# Mutating a minibinder against a Vibrio DUF2750 protein

The target is a DUF2750 domain-containing protein from Vibrio.

Target sequence: MSKLTSDVEQNLALFIQETKASELVWGLKNDEGWLACDSTEFENSEVMPFWSSEEEAKTHNVEEWADFEVLHIPLDIFVEDWLLTLAEDGVLIGANWNAQLDGKEIEPSDVAKLYLK

Starting binder sequence: RRDMRRIRAIGFPSTPESRHERRRRRVREEYEGSSEEELEELEREDLMRRLRAAVRFFRVLLEAARNNGNEAQVARILRMFIRHLENFRAELQ

Modelled complex:
């Protein structure tokens, strides 16, 4: 059962909490790379979604996204390498988007700040 | 929802060198038919854009760490920044 709700700020807080606890971040990958999609909030921006658990990520490898599989990344690699690289490429972070694809689209530096606290 | 969002797969090579090679290849593919001089200028512009983005990223983190009063965090972030600058220098060679 999904823990994600319509409260996107609560879902973001859960993302930080659970990734710290598990030391894993989950995303969707196929043989060409990791899934990104167009931003619904910012023109000409891409967003790469991530989830704080395998269960939550599994709700999304369906429909048009079915070509991707659920995989994880060590948290330290995500924070120390991925966020900086995505910032350089101008890609936003989607954190714990719910089953309806509601969720924040966040600058990588703003996500990185949340791990400093 | 999903059917209204254009999607793509973004490669994420594991090393700075392989990421550099992917970016160079992408620039050269996008501007196929350009002279070597034009391609080199575009590659330099791409490098400078990425450098500016990295500087902004580290400035945001450093300011947050300073506001937390955490000297150890500031030092760690500075070491990350310096290490990253060394990667940019290596791309110039």
């Amino acid at each position: 059962m999904s823990k994600l709700t319509s409260d996107v700020e609560q879902n973001l807080a859960l993302f930080i909490q659970e990734t710290k606890a598990s030391e894993l971040v989950w995303g969707l990958k196929n043989d060409e790379g990791w899934l990104a999609c167009d931003s619904t909030e910012f023109e000409n921006s891409e967003v790469m979604p991530f989830w704080s658990s395998e269960e939550e990520a599994k709700t999304h490898n369906v429909e048009e996204w079915a070509d991707f599989e659920v995989l994880h990344i060590p948290l330290d690699i995500f924070v120390e390498d991925w966020l900086l690289t995505l910032a350089e490429d101008g890609v936003l972070i989607g954190a714990n988007w719910n089953a309806q694809l509601d969720g924040k689209e966040i600058e990588p530096s703003d996500v990185a700040k949340l791990y400093l606290k | 929802r999903r059917d209204m969002r254009r999607i793509r797969a973004i490669g994420f090579p594991s090393t700075p060198e392989s990421r550099h090679e992917r970016r160079r290849r992408r620039v050269r593919e996008e501007y196929e038919g350009s002279s070597e001089e034009e391609l080199e200028e575009l590659e330099r512009e791409d490098l400078m854009r990425r450098l500016r983005a990295a500087v902004r990223f580290f400035r945001v983190l450093l300011e947050a760490a300073r506001n937390n009063g955490n000297e150890a965090q500031v030092a760690r972030i500075l070491r990350m920044f310096i290490r990253h600058l060394e990667n940019f220098r290596a791309e110039l060679q």

Every structure and outcome here is a computed prediction, not a laboratory measurement.

## Mutant 1: R23L + A54P

Binder Arg23, in helix 1, grazes target Asp89, while binder Ala54, in helix 2, brushes target Leu84 and Glu88. The mutant ranks far lower than the starting design, which remains the incumbent, or best design so far.

Leu23 has no steady partner, Pro54 rests on target Glu88, and binder Arg19 loses its salt bridge to target Asp81. Proline cannot donate a backbone hydrogen bond and may distort the helix, although the pair does not isolate its effect.

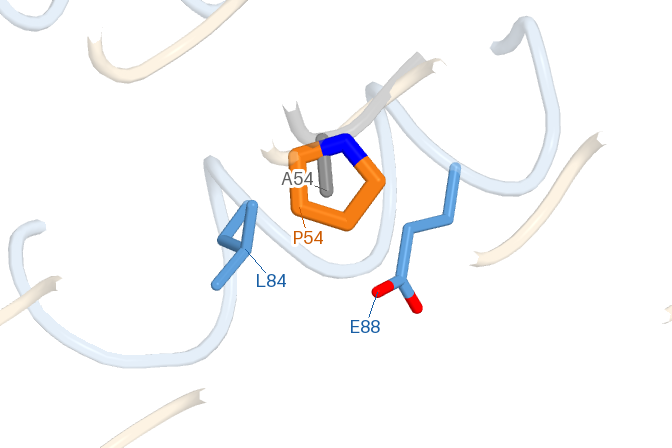
A54P beside target Leu84 and Glu88, with the old side chain gray, the new one orange and target residues blue. Throughout, dashed lines are the polar contacts of just the one model drawn; some don't hold up in repeat predictions, and the text doesn't count them.

## Mutant 2: R5L + I77M

Arg5, in the binder's opening loop, lies against target Cys37, Thr40 and Trp97, hydrogen-bonding to Thr40 and pairing with Glu105. Ile77, in helix 3, meets target Leu116. The ranking hardly moves, and the incumbent stays.

Leu5 retains only Cys37, and Met77 just skims Leu116, so the polar contacts of Arg5 appear dispensable.

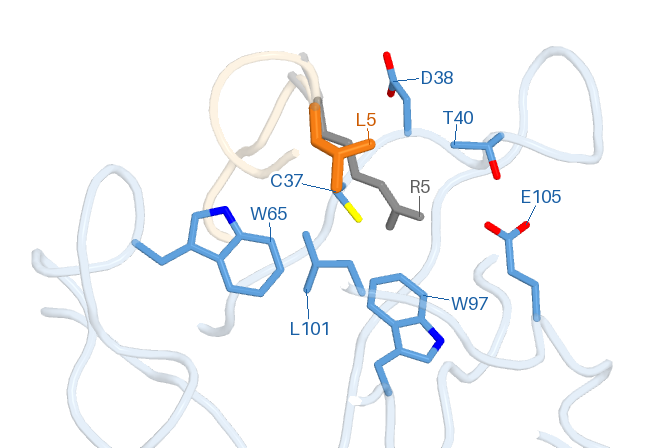
R5L among target residues including Cys37, Thr40, Trp97 and Glu105.

## Mutant 3: A53G + F57R

In binder helix 2, Ala53 lightly touches target Ala87 and Glu88, and Phe57 nestles among target Leu83, Leu84, Ala87, Pro108, Ser109 and Ala112. The pair comes out far behind in the prediction.

The binder can no longer be placed reliably, leaving no new contacts to interpret. A charge in this largely nonpolar pocket is probably costly, and glycine may also loosen the helix.

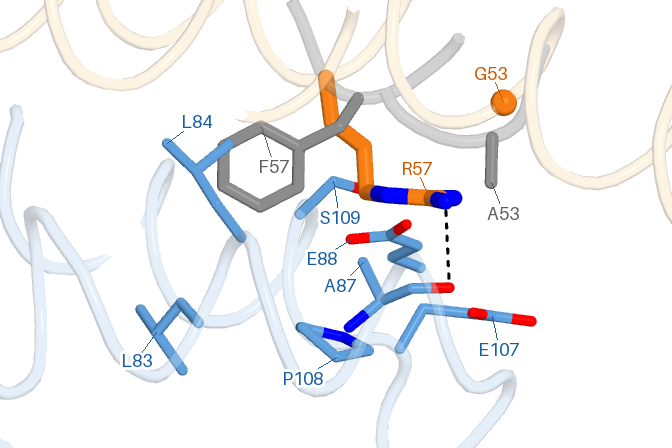
F57R and A53G with target residues including Leu83, Leu84, Ala87 and Pro108.

## Mutant 4: G11E + F12M

In the loop after the binder's strand, Gly11 grazes target Glu32 and Gly33, and Phe12 sits on target Trp82, Thr85 and Leu86. Together the mutations are predicted to strengthen binding, and this mutant becomes the incumbent.

Met12 keeps those partners and adds target Trp34, while Glu11 remains peripheral and binder Arg5 stops packing against target Thr40. Flexible methionine may fit this aromatic patch better than a rigid ring, but either mutation could supply the gain.

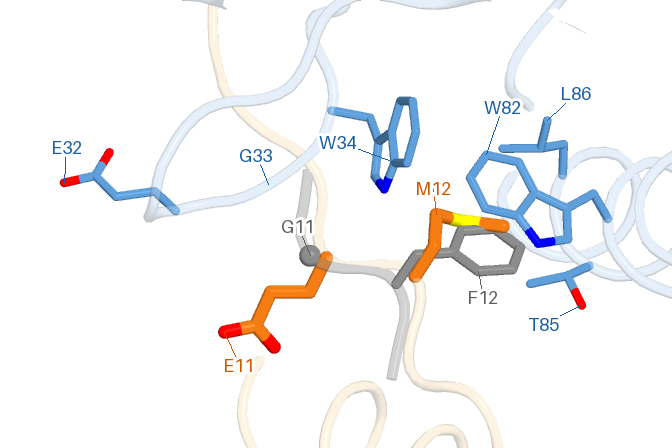
F12M and G11E with target Glu32, Gly33, Trp34, Trp82, Thr85 and Leu86.

## Mutant 5: R22W + R26K

From binder helix 1, Arg22 forms a salt bridge with target Asp89, which Arg26 only brushes. The mutant finishes about level with the incumbent and is not kept.

Neither replacement holds a steady target contact. The lost bridge seems to contribute little, as is common where water competes for charged groups.

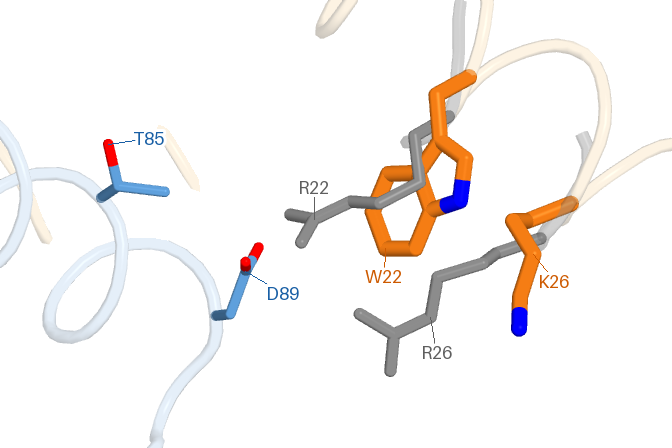
R22W and R26K near target Thr85 and Asp89.

## Mutant 6: I10G + Q73M

Ile10, on the binder's strand, makes a backbone hydrogen bond with target Trp34 and rests against target Ala36 and Met48. Gln73, in helix 3, contacts target Leu116. This combination is computed to be strongly unfavorable.

Met73 still meets Leu116, but Gly10 loses the backbone bond and the packing. The binder shifts, and its Arg2 loses polar links to target Thr59, His60 and Glu63. Isoleucine likely anchors the strand, though Q73M may share responsibility.

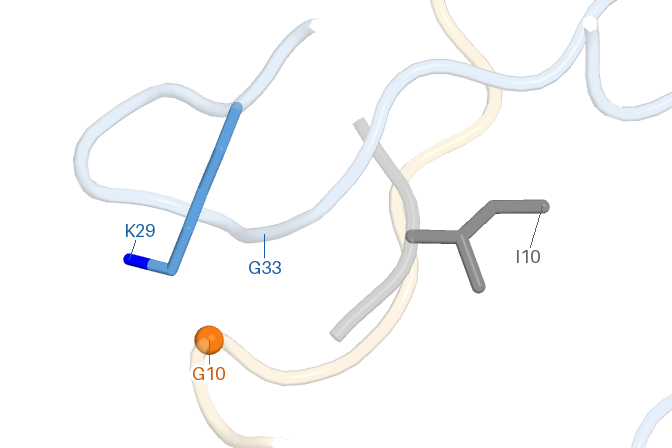
I10G near target Lys29 and Gly33, with the old binder laid onto the new pose.

## Mutant 7: R1Q + N87D

Binder Arg1 hydrogen-bonds to the backbone of target Gln100 and pairs with target Asp102. Asn87, in helix 3, has no steady partner. Predicted binding is essentially unchanged, so the incumbent stands.

Gln1 merely skims target Leu101, and Asp87 stays unengaged. Chain ends are often mobile, which may make their contacts cheap to lose.

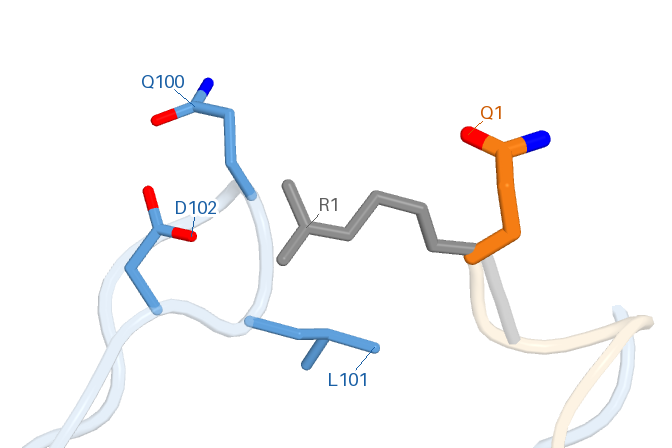
R1Q beside target Gln100, Leu101 and Asp102.

## Mutant 8: A64M + R76F

Ala64, in binder helix 2, lies against target Lys113, and Arg76, in helix 3, grazes target Leu116. The mutant ranks lower.

Met64 reaches Leu116 as well as Lys113, and Phe76 settles against target Glu80. These added contacts do not explain the decline, although replacing a positive charge with a nonpolar ring near glutamate may contribute.

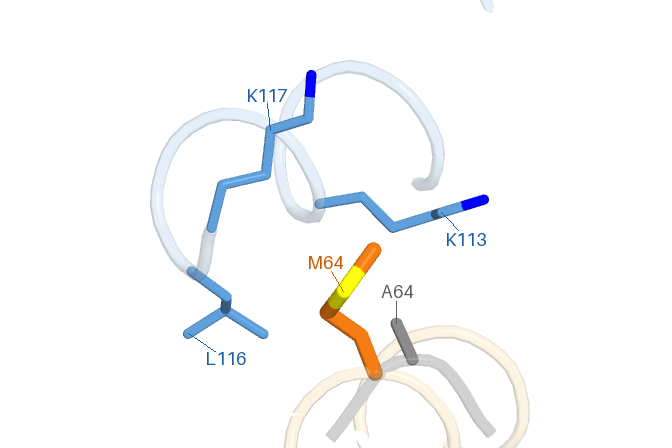
A64M with target Lys113, Leu116 and Lys117.

## Mutant 9: D3G + A9G

Binder Asp3 sits against target Glu64, a like charge, and strand residue Ala9 contacts target Glu32, Gly33 and Phe68. The pair is computed to be roughly neutral and is set aside.

Gly3 scarcely reaches Glu64, and Gly9 trades its packing for a backbone hydrogen bond to Glu32. Reduced repulsion may offset lost packing, or neither may matter much.

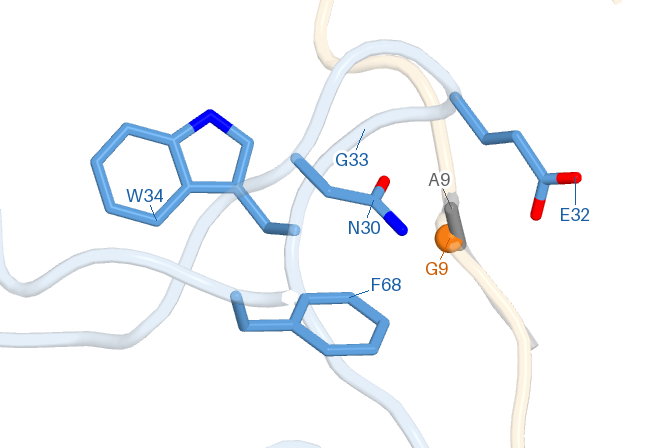
A9G with target residues including Glu32, Gly33 and Phe68.

## Mutant 10: R2T + I7W

Binder Arg2 hydrogen-bonds to target His60 and the Thr59 backbone, pairs with Glu63, and leans on Glu64 and Trp65. On the strand, Ile7 touches target Cys37 and Trp65. The mutant comes out neither ahead nor behind, and the incumbent holds.

Thr2 gives up that network, while Trp7 adds target Leu35 and Phe68. The large ring could be compensating, but this pair alone cannot show that.

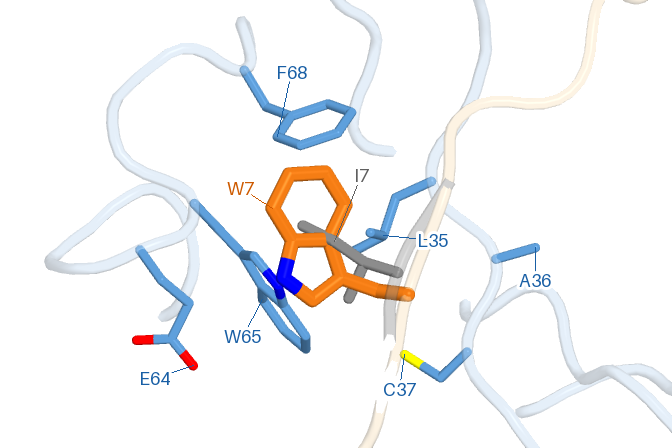
I7W among target residues including Leu35, Cys37, Trp65 and Phe68.

## Mutant 11: R1S + R2D

Binder Arg1 engages target Gln100 and Asp102, and Arg2 engages target Thr59, His60 and Glu63 through Trp65. Replacing both leaves the ranking about the same and the incumbent in place.

Neither new residue has a steady partner. With no larger side chain added to compensate, this suggests that the terminal arginines contribute little despite their many contacts.

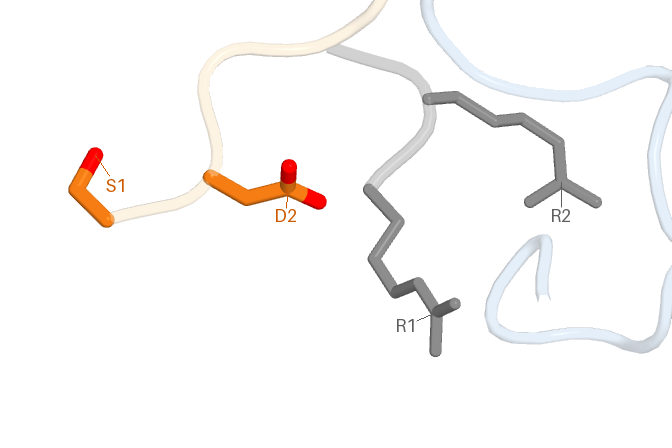
R2D and R1S, with the old binder laid onto the new pose and no target residue close enough to draw.

## Mutant 12: R8V + A9V

On the binder's strand, Arg8 bonds backbone to backbone with target Ala36 and forms salt bridges with target Asp38 and Glu46. Ala9 meets target Glu32, Gly33 and Phe68. The prediction is a near tie, and neither mutation is carried forward.

Val8 keeps the backbone bond and lies against Ala36 and Glu46, while Val9 retains alanine's partners. Valine suits strands, and backbone pairing may matter more here than charge.

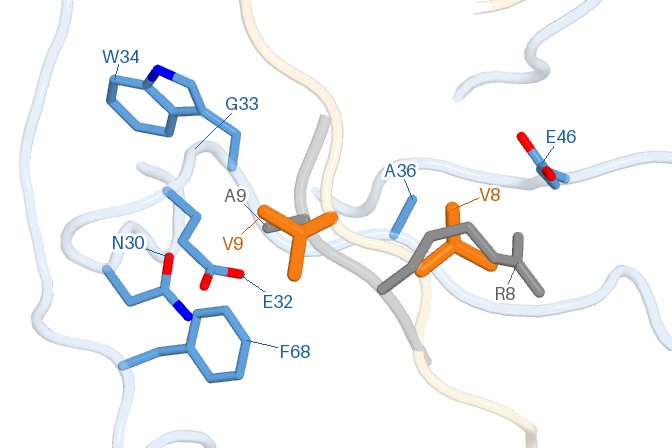
R8V and A9V with target residues including Glu32, Ala36, Glu46 and Phe68.

## Mutant 13: I7V + R76Q

Binder Ile7 rests on target Cys37 and Trp65, while Arg76 brushes target Leu116. No clear change in binding is predicted, and the incumbent remains.

Val7 contacts target Leu35, Trp65 and Phe68, and Gln76 has no lasting contact. Since tryptophan is also tolerated, position 7 seems to accept hydrophobic side chains of quite different sizes.

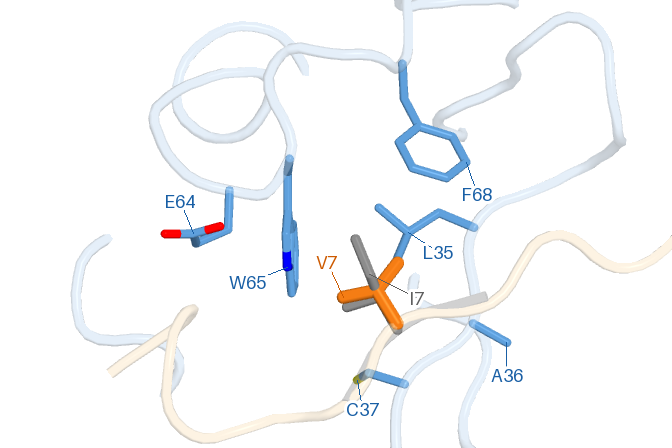
I7V among target residues including Leu35, Cys37, Trp65 and Phe68.

## Mutant 14: D3R + F57I

Binder Asp3 adjoins target Glu64, and Phe57 occupies the pocket between the target helices bearing Leu84 and Pro108. The pair is predicted to weaken binding greatly.

Arg3 only grazes Glu64, and Ile57 keeps most pocket contacts but misses target Ala112. Because an earlier mutant tolerates losing Asp3, the shorter, branched isoleucine is the likelier cause.

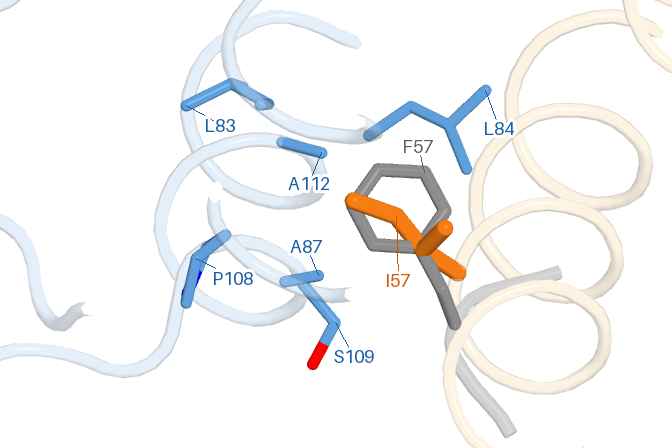
F57I with target Leu83, Leu84, Ala87, Pro108, Ser109 and Ala112.

## Mutant 15: R1Y + F57M

Binder Arg1 makes polar contacts with target Gln100 and Asp102, while Phe57 spans its pocket, reaching target Ala87 and Ala112. This mutant comes out behind in the prediction.

Tyr1 rests on Gln100, and Met57 loses touch with the alanines. Position 1 tolerates other replacements, so incomplete filling of the pocket is the more plausible reason.

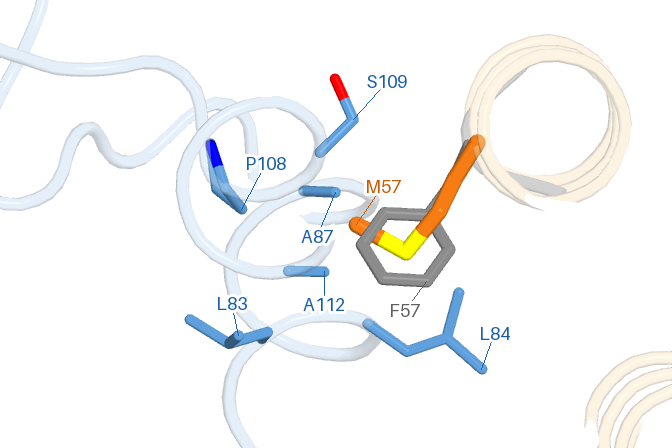
F57M with target Leu83, Leu84, Ala87, Pro108, Ser109 and Ala112.

## Mutant 16: R1Y + F57L

Tyrosine again replaces binder Arg1 beside target Gln100 and Asp102, and leucine now replaces Phe57 in the pocket. The result ranks far lower than the incumbent.

Tyr1 has no steady partner, and Leu57 retains only target Leu84, Pro108 and Ser109. With R1Y common to this mutant and the previous one, leucine itself fares worse than methionine, perhaps because a longer, unbranched chain better approximates the ring's reach.

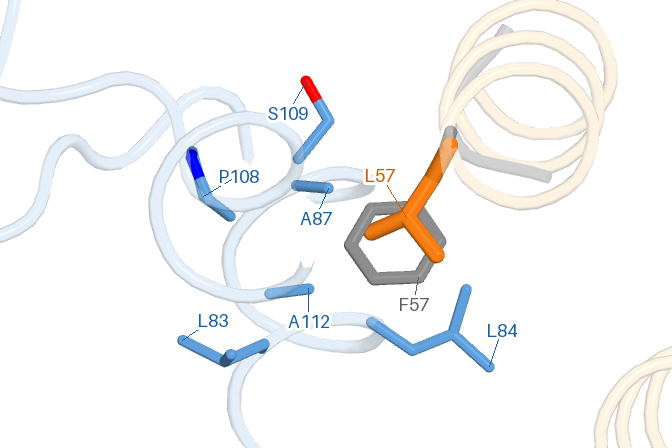
F57L with target Leu83, Leu84, Ala87, Pro108, Ser109 and Ala112.

## Mutant 17: R19S + R76I

Arg19, in binder helix 1, pairs with target Asp81 and lies along target Thr85, while Arg76 skims target Leu116. The computed effect is about neutral, so the incumbent is retained.

Neither Ser19 nor Ile76 steadily touches the target, suggesting that this salt bridge is also expendable.

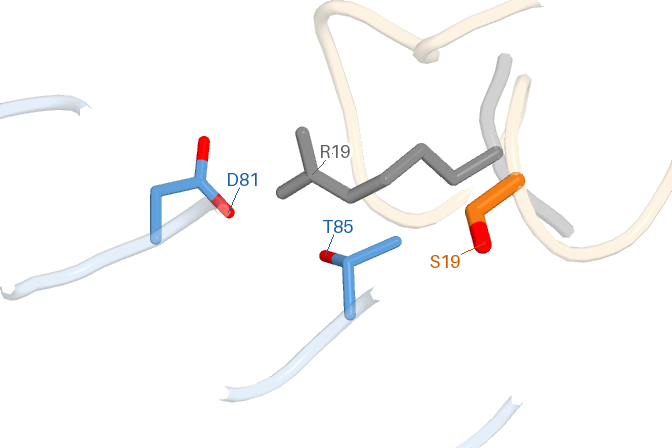
R19S near target Asp81 and Thr85.

## Mutant 18: R19K + H84S

Binder Arg19 contacts target Asp81 and Thr85. His84, in binder helix 3, leans on target Leu84 and hydrogen-bonds to target Glu88. The mutant ranks higher and becomes the incumbent.

Lys19 preserves arginine's contacts and adds a hydrogen bond to Thr85, while Ser84 only brushes histidine's partners. Binder Gln73 gains a hydrogen bond to the backbone of target Leu116, and binder Ile77 packs against that leucine. Lysine may fit better, or the small serine may let helix 3 settle; the pair cannot separate these explanations.

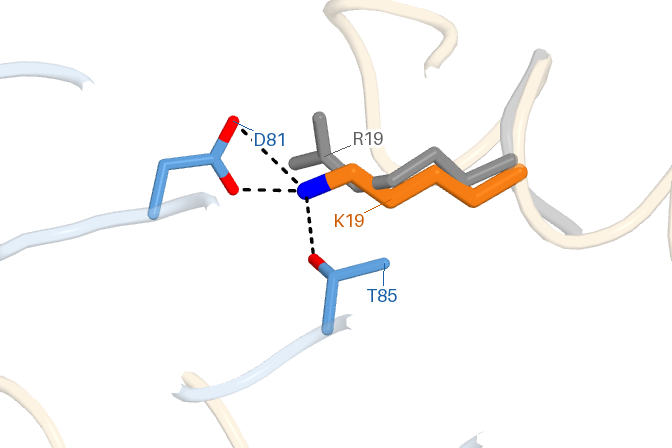
R19K near target Asp81 and Thr85.

## The resulting binder: G11E + F12M + R19K + H84S

Mutant 18 is the best design overall, ranking far higher than the start, with a confidently predicted interface.

Final binder sequence: RRDMRRIRAIEMPSTPESKHERRRRRVREEYEGSSEEELEELEREDLMRRLRAAVRFFRVLLEAARNNGNEAQVARILRMFIRSLENFRAELQ

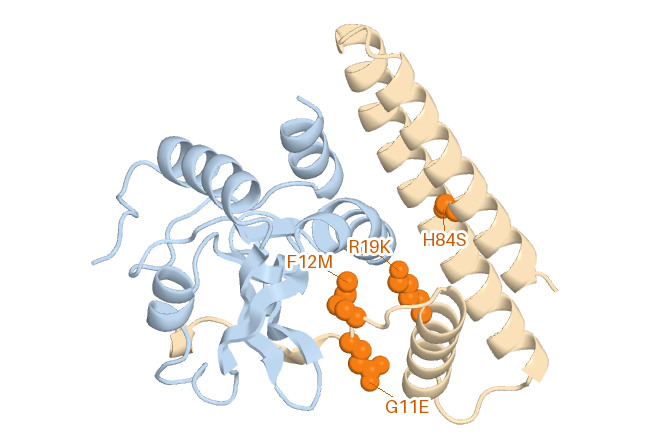
The whole final complex, with the target pale blue, the binder pale orange and side chains that differ from the start as orange spheres.

## What this target wants from a binder

The predictions most clearly favor phenylalanine at binder position 57, filling the pocket lined by target Leu83, Leu84, Ala87, Pro108, Ser109 and Ala112. Every mutant carrying arginine, isoleucine, methionine or leucine there ranks lower. They also favor backbone pairing along target Trp34, Ala36 and Asp38, with hydrophobic binder Ile10 against target Ala36 and Met48.

The predicted gains come in pairs: Glu11 with a flexible, nonpolar Met12 that reaches target Trp34 and Trp82, and a small Ser84 with a positive Lys19 that engages target Asp81 and Thr85. Binder position 7 accepts varied hydrophobic residues, and the salt bridges from positions 1, 2, 5, 8, 19 and 22 appear expendable in the combinations tried.

As far as paired mutations can show, the predictions disfavor shrinking or charging binder position 57, glycine at 10, proline at 54 within helix 2, and methionine at 64 combined with phenylalanine at 76.